One aspartate stood out at this site on a pentapeptide repeat-containing protein: it sat in a helix, flanked by two basic side chains from the starting antibody Fv. Every structure and every change in binding described here came from computation, not from measurement.

Target sequence: MNNDELRKILEAHKVWVDSMGEKGRKANLSGANLRGADLRGANLRGANLRGADLPDHTFVIMGEIYPITITNGEYLRAGCQHHSVEKWRKFSKEEIVDMDGRKALEFYPRLLDILDFYLGKGERPDWLDNTGQ

Starting Fv: VH: QVQLVQSGAEVKKPGSSVKVSCKASGGISDSEAISWVRQAPGQGLEWMGRIFPFDGLPNYAQKFQGRVTITADKSTSTAYMELSSLRSEDTAVYYCARQVFDPTVPFGKPFIDVWGQGTAVTVSS VL: DIQMTQSPSSLSASVGDRVTITCRASQSINSYLSWYQQKPGKAPKLLIYAASSLQSGVPSRFSGSGSGTDFTLTITSLQPEDFATYYCQQYYGLVYTFGQGTKVEIK

Structure prediction before any mutation:
């Protein structure tokens, strides 16, 4: 798959996501070779990635309470929150609570565990030590 | 469907404190917050701070840090705002307001959707 | 703190007019912007959240647009009940801030 084909598919998919499935076309990237692709801005929710070769350090994680993607080892999307890995590791308690209240606060250590598992161990905010979180 | 009912008007002397209550009919869920916003006569809206009742820890605008205390009692679905060391420029209508997350947008940001009726606070000698 | 600047501070319009109010943020706030309507002696009322999402029960003549730093509230056919003061508010940061307001008056 060349870059122009991928771009067109992702553009149609963005319209599909933004319109709640009413417009555009859901991405079908089944079996596609996406090595070397820049996916950092893409929302891959609902895309068919079965058997695709993803870029290095790119992971689509299903079954968590929020849909999670890690793209190119640099960004994590959790639901509607899209931030750099570096920023995710530095959020204050207040910033996390502001993202979905108690539900986000309880999930945040697991989000960091997911980052550690796929990208290697990194720093965690000090306030997690104080709360036993 | 949710209504925020505030305590009645207050007349205070400079240097005293005022505590305004805000009761949420139907309760406050763990994903909801209560904000406090004031409006001086003929002026715009000024956000003071908020609290998520489940964690009991408020967040304040810098201007009010040190003078405002926001608390919540989850068992009664009531939030409180206390402003100390009152001055004449604190004369305003004080609103409480509910912050909610859009349930169709996971990991979103909360916005104010419902306002209380306001509590007039007059600070005069 | 993120500063919100509204334009104009006031305007005069006739029933049936199209009215446009703008709001500019001092930094990108993505689409975390809401619009409120306030009539004298009343609490504000939510019109628009997430820059363009119409709150339930708000007439379709109200619409919002924009993202990043520049945002617009549009009333496509002004009605007598629309004469009020309108405020934008950002909720991107932990500290919320309002625009200074725009008063819409009958011409």
């Amino acid at each position: 798959m060349n870059n122009d084909e991928l771009r067109k598919i992702l553009e149609a998919h963005k319209v599909w996501v933004d319109s709640m499935g009413e417009k555009g076309r859901k991405a079908n990237l089944s079996g596609a070779n996406l090595r070397g692709a820049d996916l950092r801005g893409a929302n891959l929710r609902g895309a068919n990635l079965r058997g695709a070769d993803l870029p290095d350090h790119t992971f689509v994680i299903m079954g968590e309470i929020y849909p999670i993607t890690i793209t190119n080892g640099e960004y994590l999307r959790a639901g509607c929150q899209h931030h750099s890995v570096e920023k995710w590791r530095k959020f204050s308690k207040e910033e996390i609570v502001d993202m979905d209240g108690r539900k986000a606060l309880e999930f945040y250590p697991r989000l960091l565990d997911i980052l550690d598992f796929y990208l290697g161990k990194g720093e965690r905010p000090d306030w997690l030590d104080n709360t036993g979180q | 469907q949710v209504q925020l009912v505030q305590s009645g008007a207050e007349v205070k002397k400079p240097g005293s404190s005022v505590k305004v209550s805000c009761k949420a009919s139907g309760g406050i869920s763990d994903s909801e917050a209560i904000s406090w916003v004031r409006q001086a006569p003929g002026q715009g809206l000024e956000w003071m701070g908020r609290i998520f009742p489940f964690d009991g820890l408020p967040n304040y605008a810098q201007k009010f840090q040190g003078r405002v205390t926001i608390t919540a009692d989850k068992s009664t679905s009531t939030a409180y705002m206390e402003l100390s060391s009152l001055r004449s420029e604190d004369t305003a209508v004080y609103y409480c307001a509910r912050q909610v997350f859009d349930p169709t947008v996971p990991f979103g940001k909360p916005f104010i959707d419902v306002w209380g009726q306001g509590t007039a606070v007059t600070v005069s000698s | 703190d993120i500063q919100m600047t509204q334009s104009p501070s006031s305007l005069s319009a006739s029933v049936g007019d199209r009215v446009t109010i703008t709001c500019r943020a001092s930094q990108s706030i993505n689409s975390y912007l809401s619009w409120y309507q306030q009539k004298p002696g009343k609490a504000p009322k939510l019109l628009i959240y997430a820059a363009s999402s119409l709150q339930s029960g708000v007439p379709s003549r109200f619409s919002g647009s924009g993202s990043g730093t520049d945002f617009t509230l549009t009333i496509t056919s002004l009605q007598p009940e629309d004469f009020a003061t309108y405020y934008c508010q950002q909720y991107y940061g932990l500290v919320y801030t309002f625009g200074q307001g725009t008063k819409v008056e009958i011409k």

Residues are numbered sequentially along each chain, and those called heavy or light belong to the antibody. The aspartate was target Asp98, which formed salt bridges with heavy Arg50 and Lys109. Heavy Phe52 and Phe54 rested on nearby target Val97, while CDR-H3 reached toward target Tyr66, Cys80 and Met99. Each mutant carried one swap and was compared with the template, meaning the best design up to that point.

## Heavy Asp55Lys

The CDR-H2 swap Asp55Lys was predicted to impair binding. The aspartate had only grazed target Lys93 and Val97, and the mutant could not be placed with confidence. Repulsion between the new lysine and target Lys93 was a plausible cause, though no reliable structure supported it.

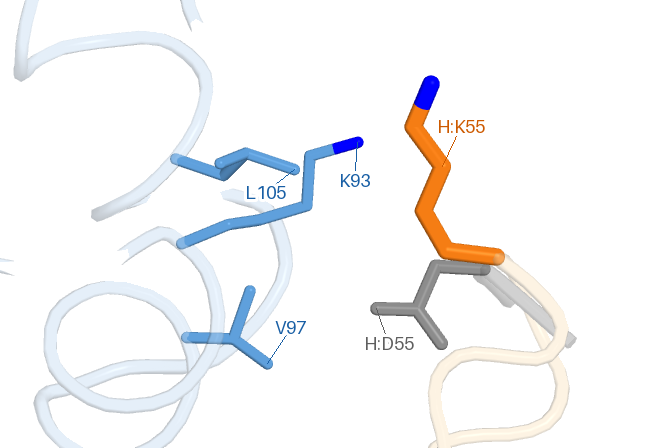
Heavy Asp55Lys near target Lys93, Val97 and Leu105, with the old side chain gray, the new one orange and target residues blue. These views use one predicted model apiece and draw its polar contacts as dashes; some don't hold up in repeat predictions, and the text doesn't count them.

## Heavy Gly108His

With Gly108His in CDR-H3, predicted affinity was essentially unchanged. The glycine had made a backbone-to-backbone hydrogen bond with target Met99. Histidine lay against target Cys80 instead, and heavy Phe107 picked up contact with target Asp100. The new packing may have offset the lost bond.

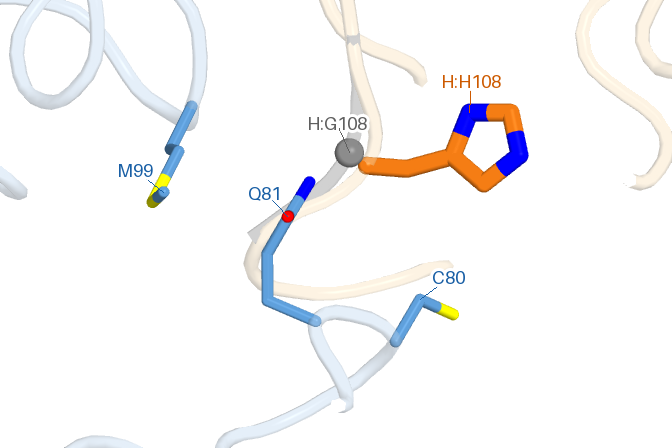
Heavy Gly108His with target Cys80, Gln81 and Met99.

## Heavy Asp30Asn

Asp30Asn, in CDR-H1, left computed binding about level. The aspartate had leaned on target Arg102 and formed a salt bridge with it, whereas the neutral amide hardly reached it. That ion pair apparently contributed little, as is common when water competes for both charges.

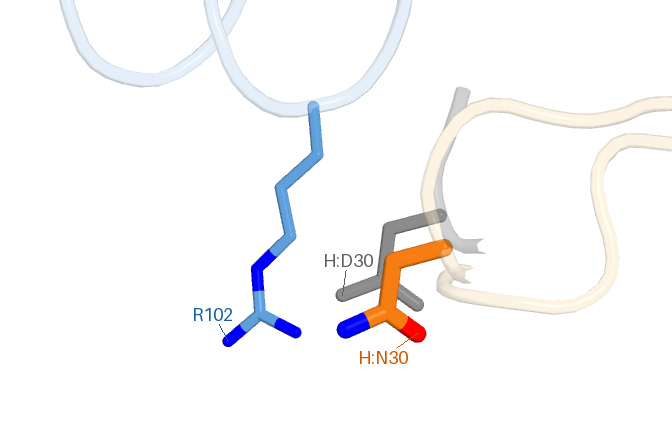
Heavy Asp30Asn beside target Arg102.

## Heavy Phe52Tyr

The modelled interaction held steady after Phe52Tyr in CDR-H2. Both rings packed against target Val97, and tyrosine also contacted and hydrogen-bonded to target Asp98. Heavy Asn59 came to touch target Glu94. An added hydrogen bond can merely replace one with water, which might explain the lack of gain. The starting design remained the template.

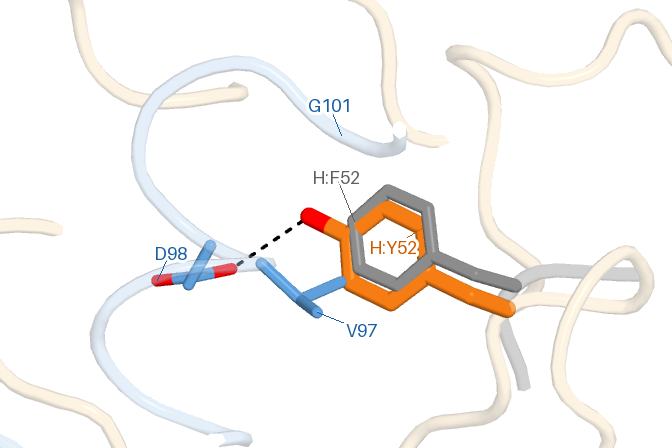
Heavy Phe52Tyr with target Val97, Asp98 and Gly101.

## Heavy Val105Lys

Val105Lys, in CDR-H3, was predicted to improve binding. Lysine lay against target Cys80, as valine had. Elsewhere, light Tyr32 gained a hydrogen bond to target Gln81, and heavy Pro106 lost contact with target Gly79. The lysine formed no salt bridge, so the benefit may have come from a small resettling of the loop. This mutant became the template.

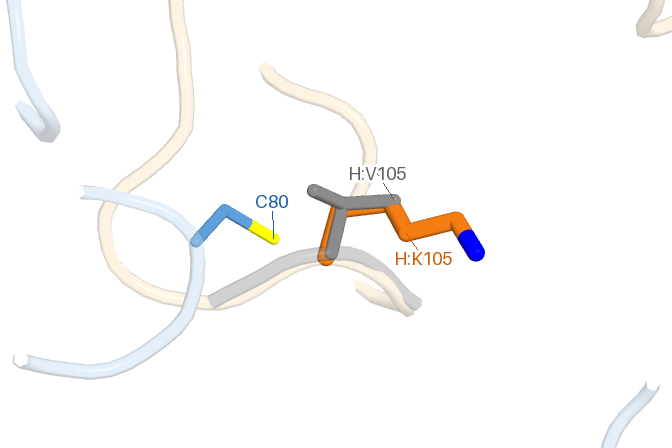
Heavy Val105Lys beside target Cys80.

## Heavy Leu57Ile

Predicted affinity scarcely moved with Leu57Ile in CDR-H2. Leucine had rested on target Lys93 and Glu94, and its isomer kept only the Lys93 contact. Packing against these long, flexible, charged side chains seemed to matter little, and the swap was not kept.

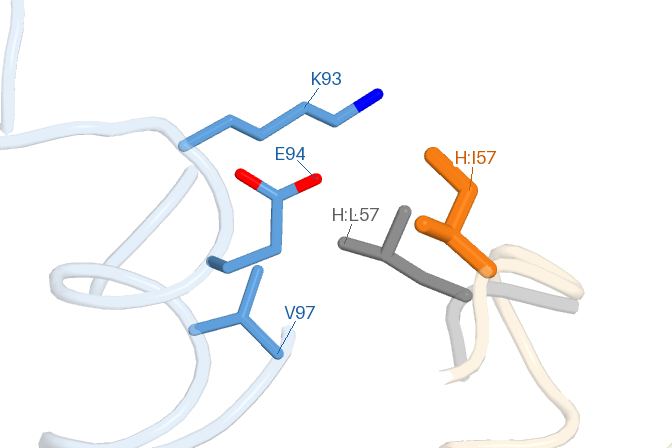
Heavy Leu57Ile near target Lys93, Glu94 and Val97.

## Heavy Gly108Ile

Gly108Ile was predicted to destabilize the complex. In the template, the glycine backbone hydrogen-bonded to target Gln81 and to the backbone of target Met99, but the mutant yielded no trustworthy pose. Since histidine had been tolerated earlier, size alone was an unlikely explanation. Isoleucine branches right beside the backbone and may have restricted the shape of the loop.

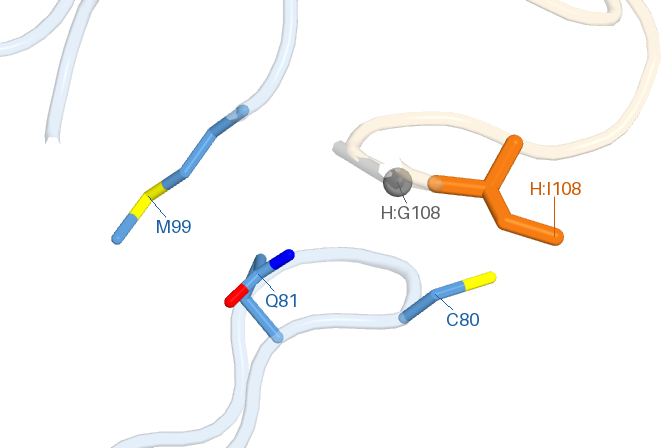
Heavy Gly108Ile with target Cys80, Gln81 and Met99.

## Heavy Phe107Met

Computed binding went up with Phe107Met in CDR-H3. The ring had occupied a largely nonpolar pocket formed by target Tyr66, Ala78, Gln81, Trp88, Met99 and Ala104. Methionine kept all these contacts except Trp88, and retained the hydrogen bond from its backbone to Gln81. A slimmer, flexible side chain perhaps fitted with less strain than a rigid ring. The swap joined heavy Lys105 in the template.

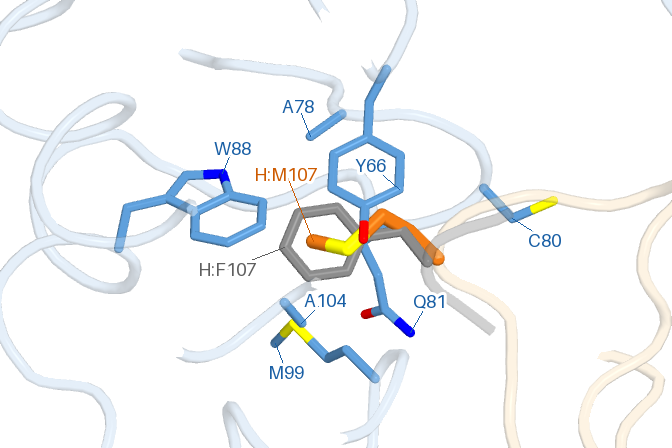
Heavy Phe107Met among target Tyr66, Ala78, Cys80, Gln81, Trp88, Met99 and Ala104.

## Heavy Phe52Tyr revisited

On this template, Phe52Tyr made the modelled interaction much weaker. Phenylalanine had packed against target Val97 and Asp98, while tyrosine lay against Val97 and Gly101 and again hydrogen-bonded to Asp98. Heavy Lys109 stopped packing on that aspartate, and light Tyr96 lost its hydrogen bond to it.

The hydroxyl may have disturbed the partners now arranged around Asp98, although these contacts alone did not establish the cause. A swap that was harmless in one background had proved costly in another.

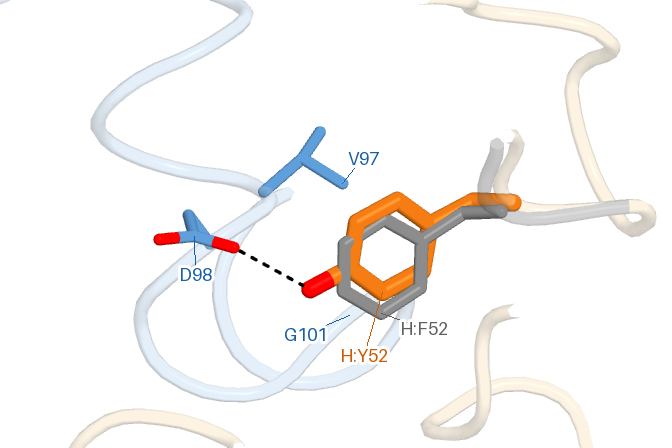
Heavy Phe52Tyr on the later template, with target Val97, Asp98 and Gly101.

## Heavy Lys105Ser

Predicted affinity was lower with Lys105Ser. Both the old and new residues only brushed target Cys80. Heavy Met107 gained a backbone-to-backbone hydrogen bond with target Gln81, while heavy Lys109 lost its packing on target Asp98. Lysine had now outperformed both valine and serine, suggesting that its length or charge helped, but its direct contacts did not show how. It stayed in the template.

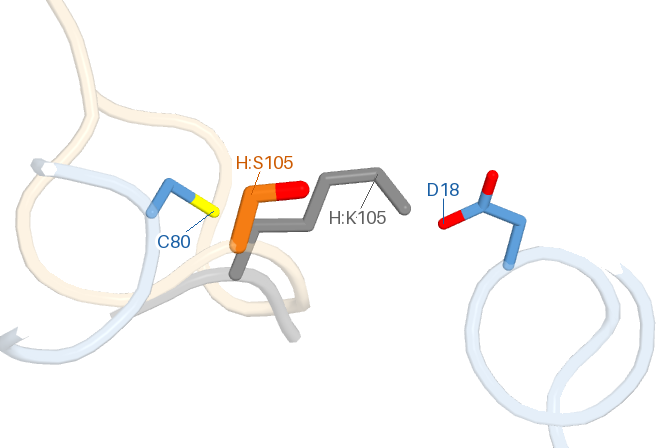
Heavy Lys105Ser with target Asp18 and Cys80.

## Heavy Phe101Arg

Phe101Arg, in CDR-H3, made little difference to computed binding. The ring had covered the target from Asp98 through Gly101. Arginine instead hydrogen-bonded to the backbone of target Val97, Asp98 and Met99, and both packed and formed a salt bridge with target Asp100.

Heavy Thr104 and Pro106 gained contact with target Met20 and Pro67 respectively, and heavy Lys105 bonded to the backbone of target Asp18. Meanwhile, target Asp98 lost the packing of heavy Lys109 and the hydrogen bond from light Tyr96. Gains and losses seemingly cancelled, and phenylalanine was retained.

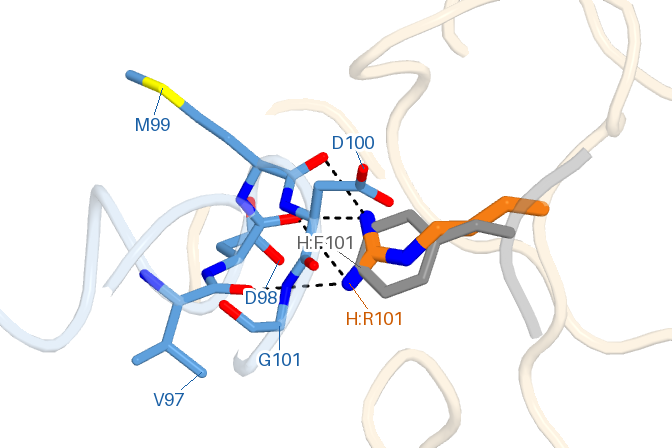
Heavy Phe101Arg with target Val97, Asp98, Met99, Asp100 and Gly101.

## Heavy Leu57Glu

Leu57Glu was predicted neither to improve nor to impair binding appreciably. Leucine had touched target Lys93, but glutamate found no lasting partner, and it was heavy Asp55 that formed a salt bridge with that lysine. Heavy Thr104 reached target Met20, heavy Met107 bonded to the backbone of target Gln81, and heavy Lys109 ceased packing on target Asp98. Like the isoleucine mutant, this one suggested a permissive position.

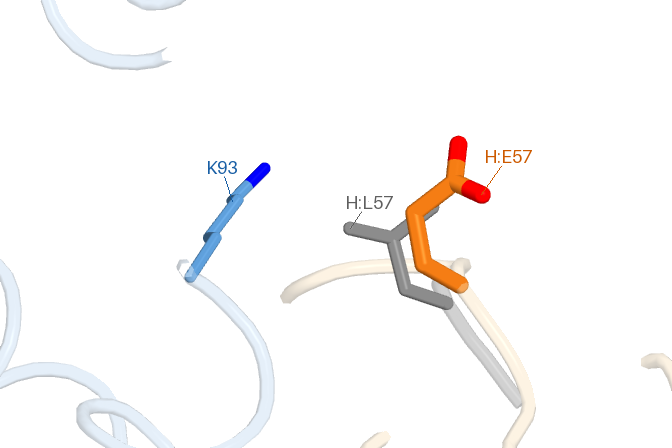
Heavy Leu57Glu beside target Lys93.

## Light Tyr96Leu

The modelled interaction was about as strong after Tyr96Leu in CDR-L3. Tyrosine had hydrogen-bonded to target Asp98, whereas leucine made no persistent contact, and heavy Lys109 also lost its packing there. Both interactions thus seemed dispensable, presumably because the salt bridges still satisfied the carboxylate. The template did not change.

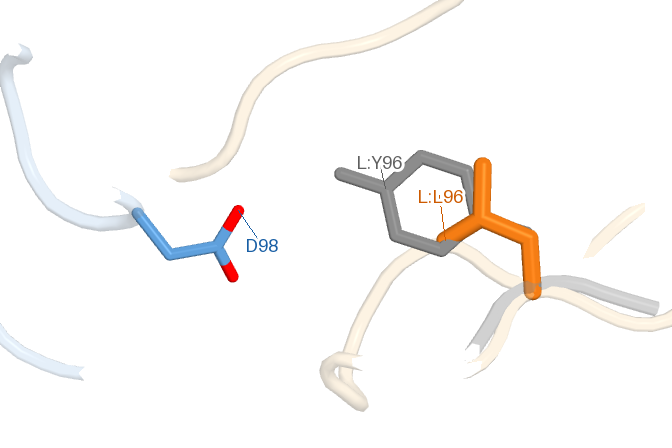
Light Tyr96Leu beside target Asp98.

## Heavy Lys109Val

Computed binding went down sharply with Lys109Val in CDR-H3. Lysine had packed on target Asp98 and formed a salt bridge with it. The short, uncharged valine only skimmed target Gln81 and Asp98, and a new contact between heavy Asn59 and target Glu94 did not compensate. Other mutants had shed the packing harmlessly, so the lost charge pairing was the likelier cause.

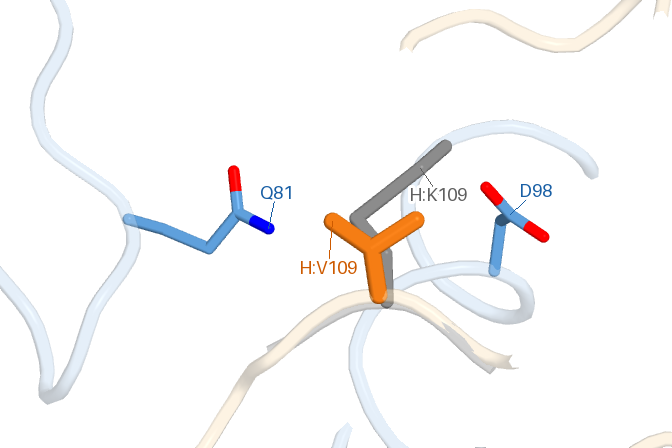
Heavy Lys109Val with target Gln81 and Asp98.

## Heavy Ser31Phe

Ser31Phe, in CDR-H1, was predicted to stabilize the complex. Neither serine nor phenylalanine had any consistent contact with the target, so the contacts left this result unexplained. An indirect effect on the neighbouring loops was possible. The mutant became the template.

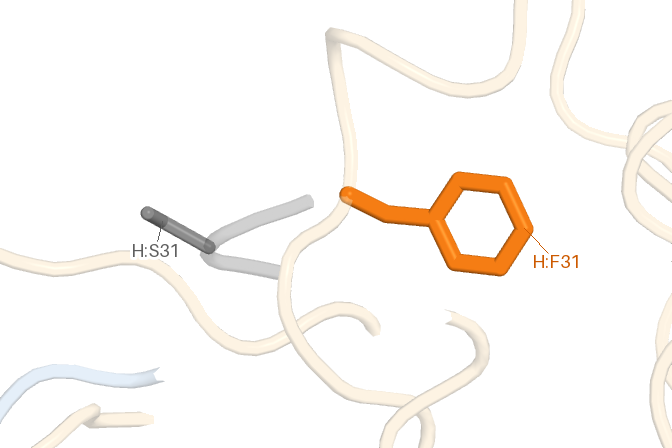
Heavy Ser31Phe, with the old binder laid onto the new pose and no target residue close enough to draw.

## Heavy Phe101Arg revisited

With heavy Phe31 in place, Phe101Arg left predicted affinity far lower. The ring had lain over target Met99, Asp100 and Gly101. Arginine made the same direct contacts as before, bonding to the backbone of target Val97 through Met99 and pairing with Asp100. This time the extra contacts by heavy Thr104, Lys105 and Pro106 did not appear. They may previously have offset the loss of the ring, though that remained uncertain.

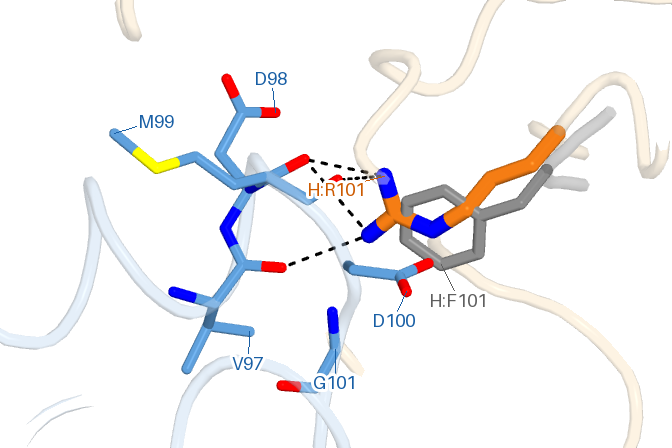
Heavy Phe101Arg on the later template, with target Val97, Asp98, Met99, Asp100 and Gly101.

## What the target wanted

The best design carried heavy Ser31Phe, Val105Lys and Phe107Met. Its predicted binding was far stronger than that of the starting Fv, and its interface was modelled with moderate confidence.

Final Fv: VH: QVQLVQSGAEVKKPGSSVKVSCKASGGISDFEAISWVRQAPGQGLEWMGRIFPFDGLPNYAQKFQGRVTITADKSTSTAYMELSSLRSEDTAVYYCARQVFDPTKPMGKPFIDVWGQGTAVTVSS VL: DIQMTQSPSSLSASVGDRVTITCRASQSINSYLSWYQQKPGKAPKLLIYAASSLQSGVPSRFSGSGSGTDFTLTITSLQPEDFATYYCQQYYGLVYTFGQGTKVEIK

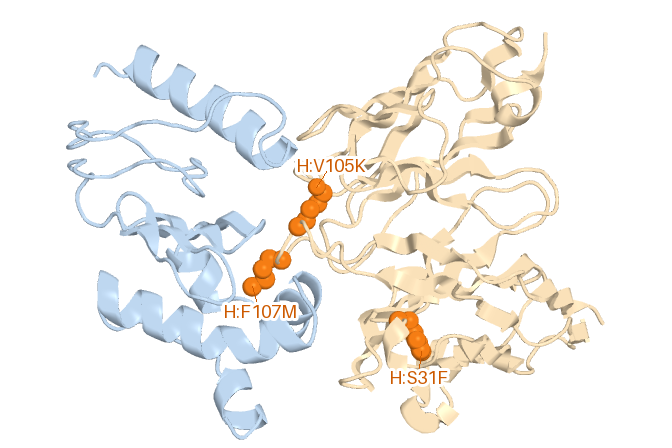
The whole final complex, with the target pale blue, the binder pale orange and side chains that differ from the start as orange spheres.

The predictions favored positive charge at target Asp98, above all from heavy Lys109. Heavy Arg50 shared that role but was never varied. Around this pairing they favored nonpolar surfaces: phenylalanine at heavy 52 against target Val97, phenylalanine at heavy 101 over target Met99 to Gly101, and flexible methionine at heavy 107 in the pocket by target Tyr66 and Ala104. Heavy Phe54, Pro106 and Pro110 and light Leu94 also lined the interface, untested.

Glycine suited heavy 108, where the backbone bonded to target Met99. Lysine at heavy 105 and phenylalanine at heavy 31 were preferred for less clear reasons, while heavy 30, heavy 57 and light 96 tolerated the swaps tried.

The predictions argued against removing the charge at heavy 109, and against isoleucine at heavy 108, serine at heavy 105 or lysine at heavy 55. They also disfavored replacing the phenylalanines at heavy 52 and 101 with tyrosine and arginine, whose extra polar bonds brought no predicted gain at best and a large loss at worst.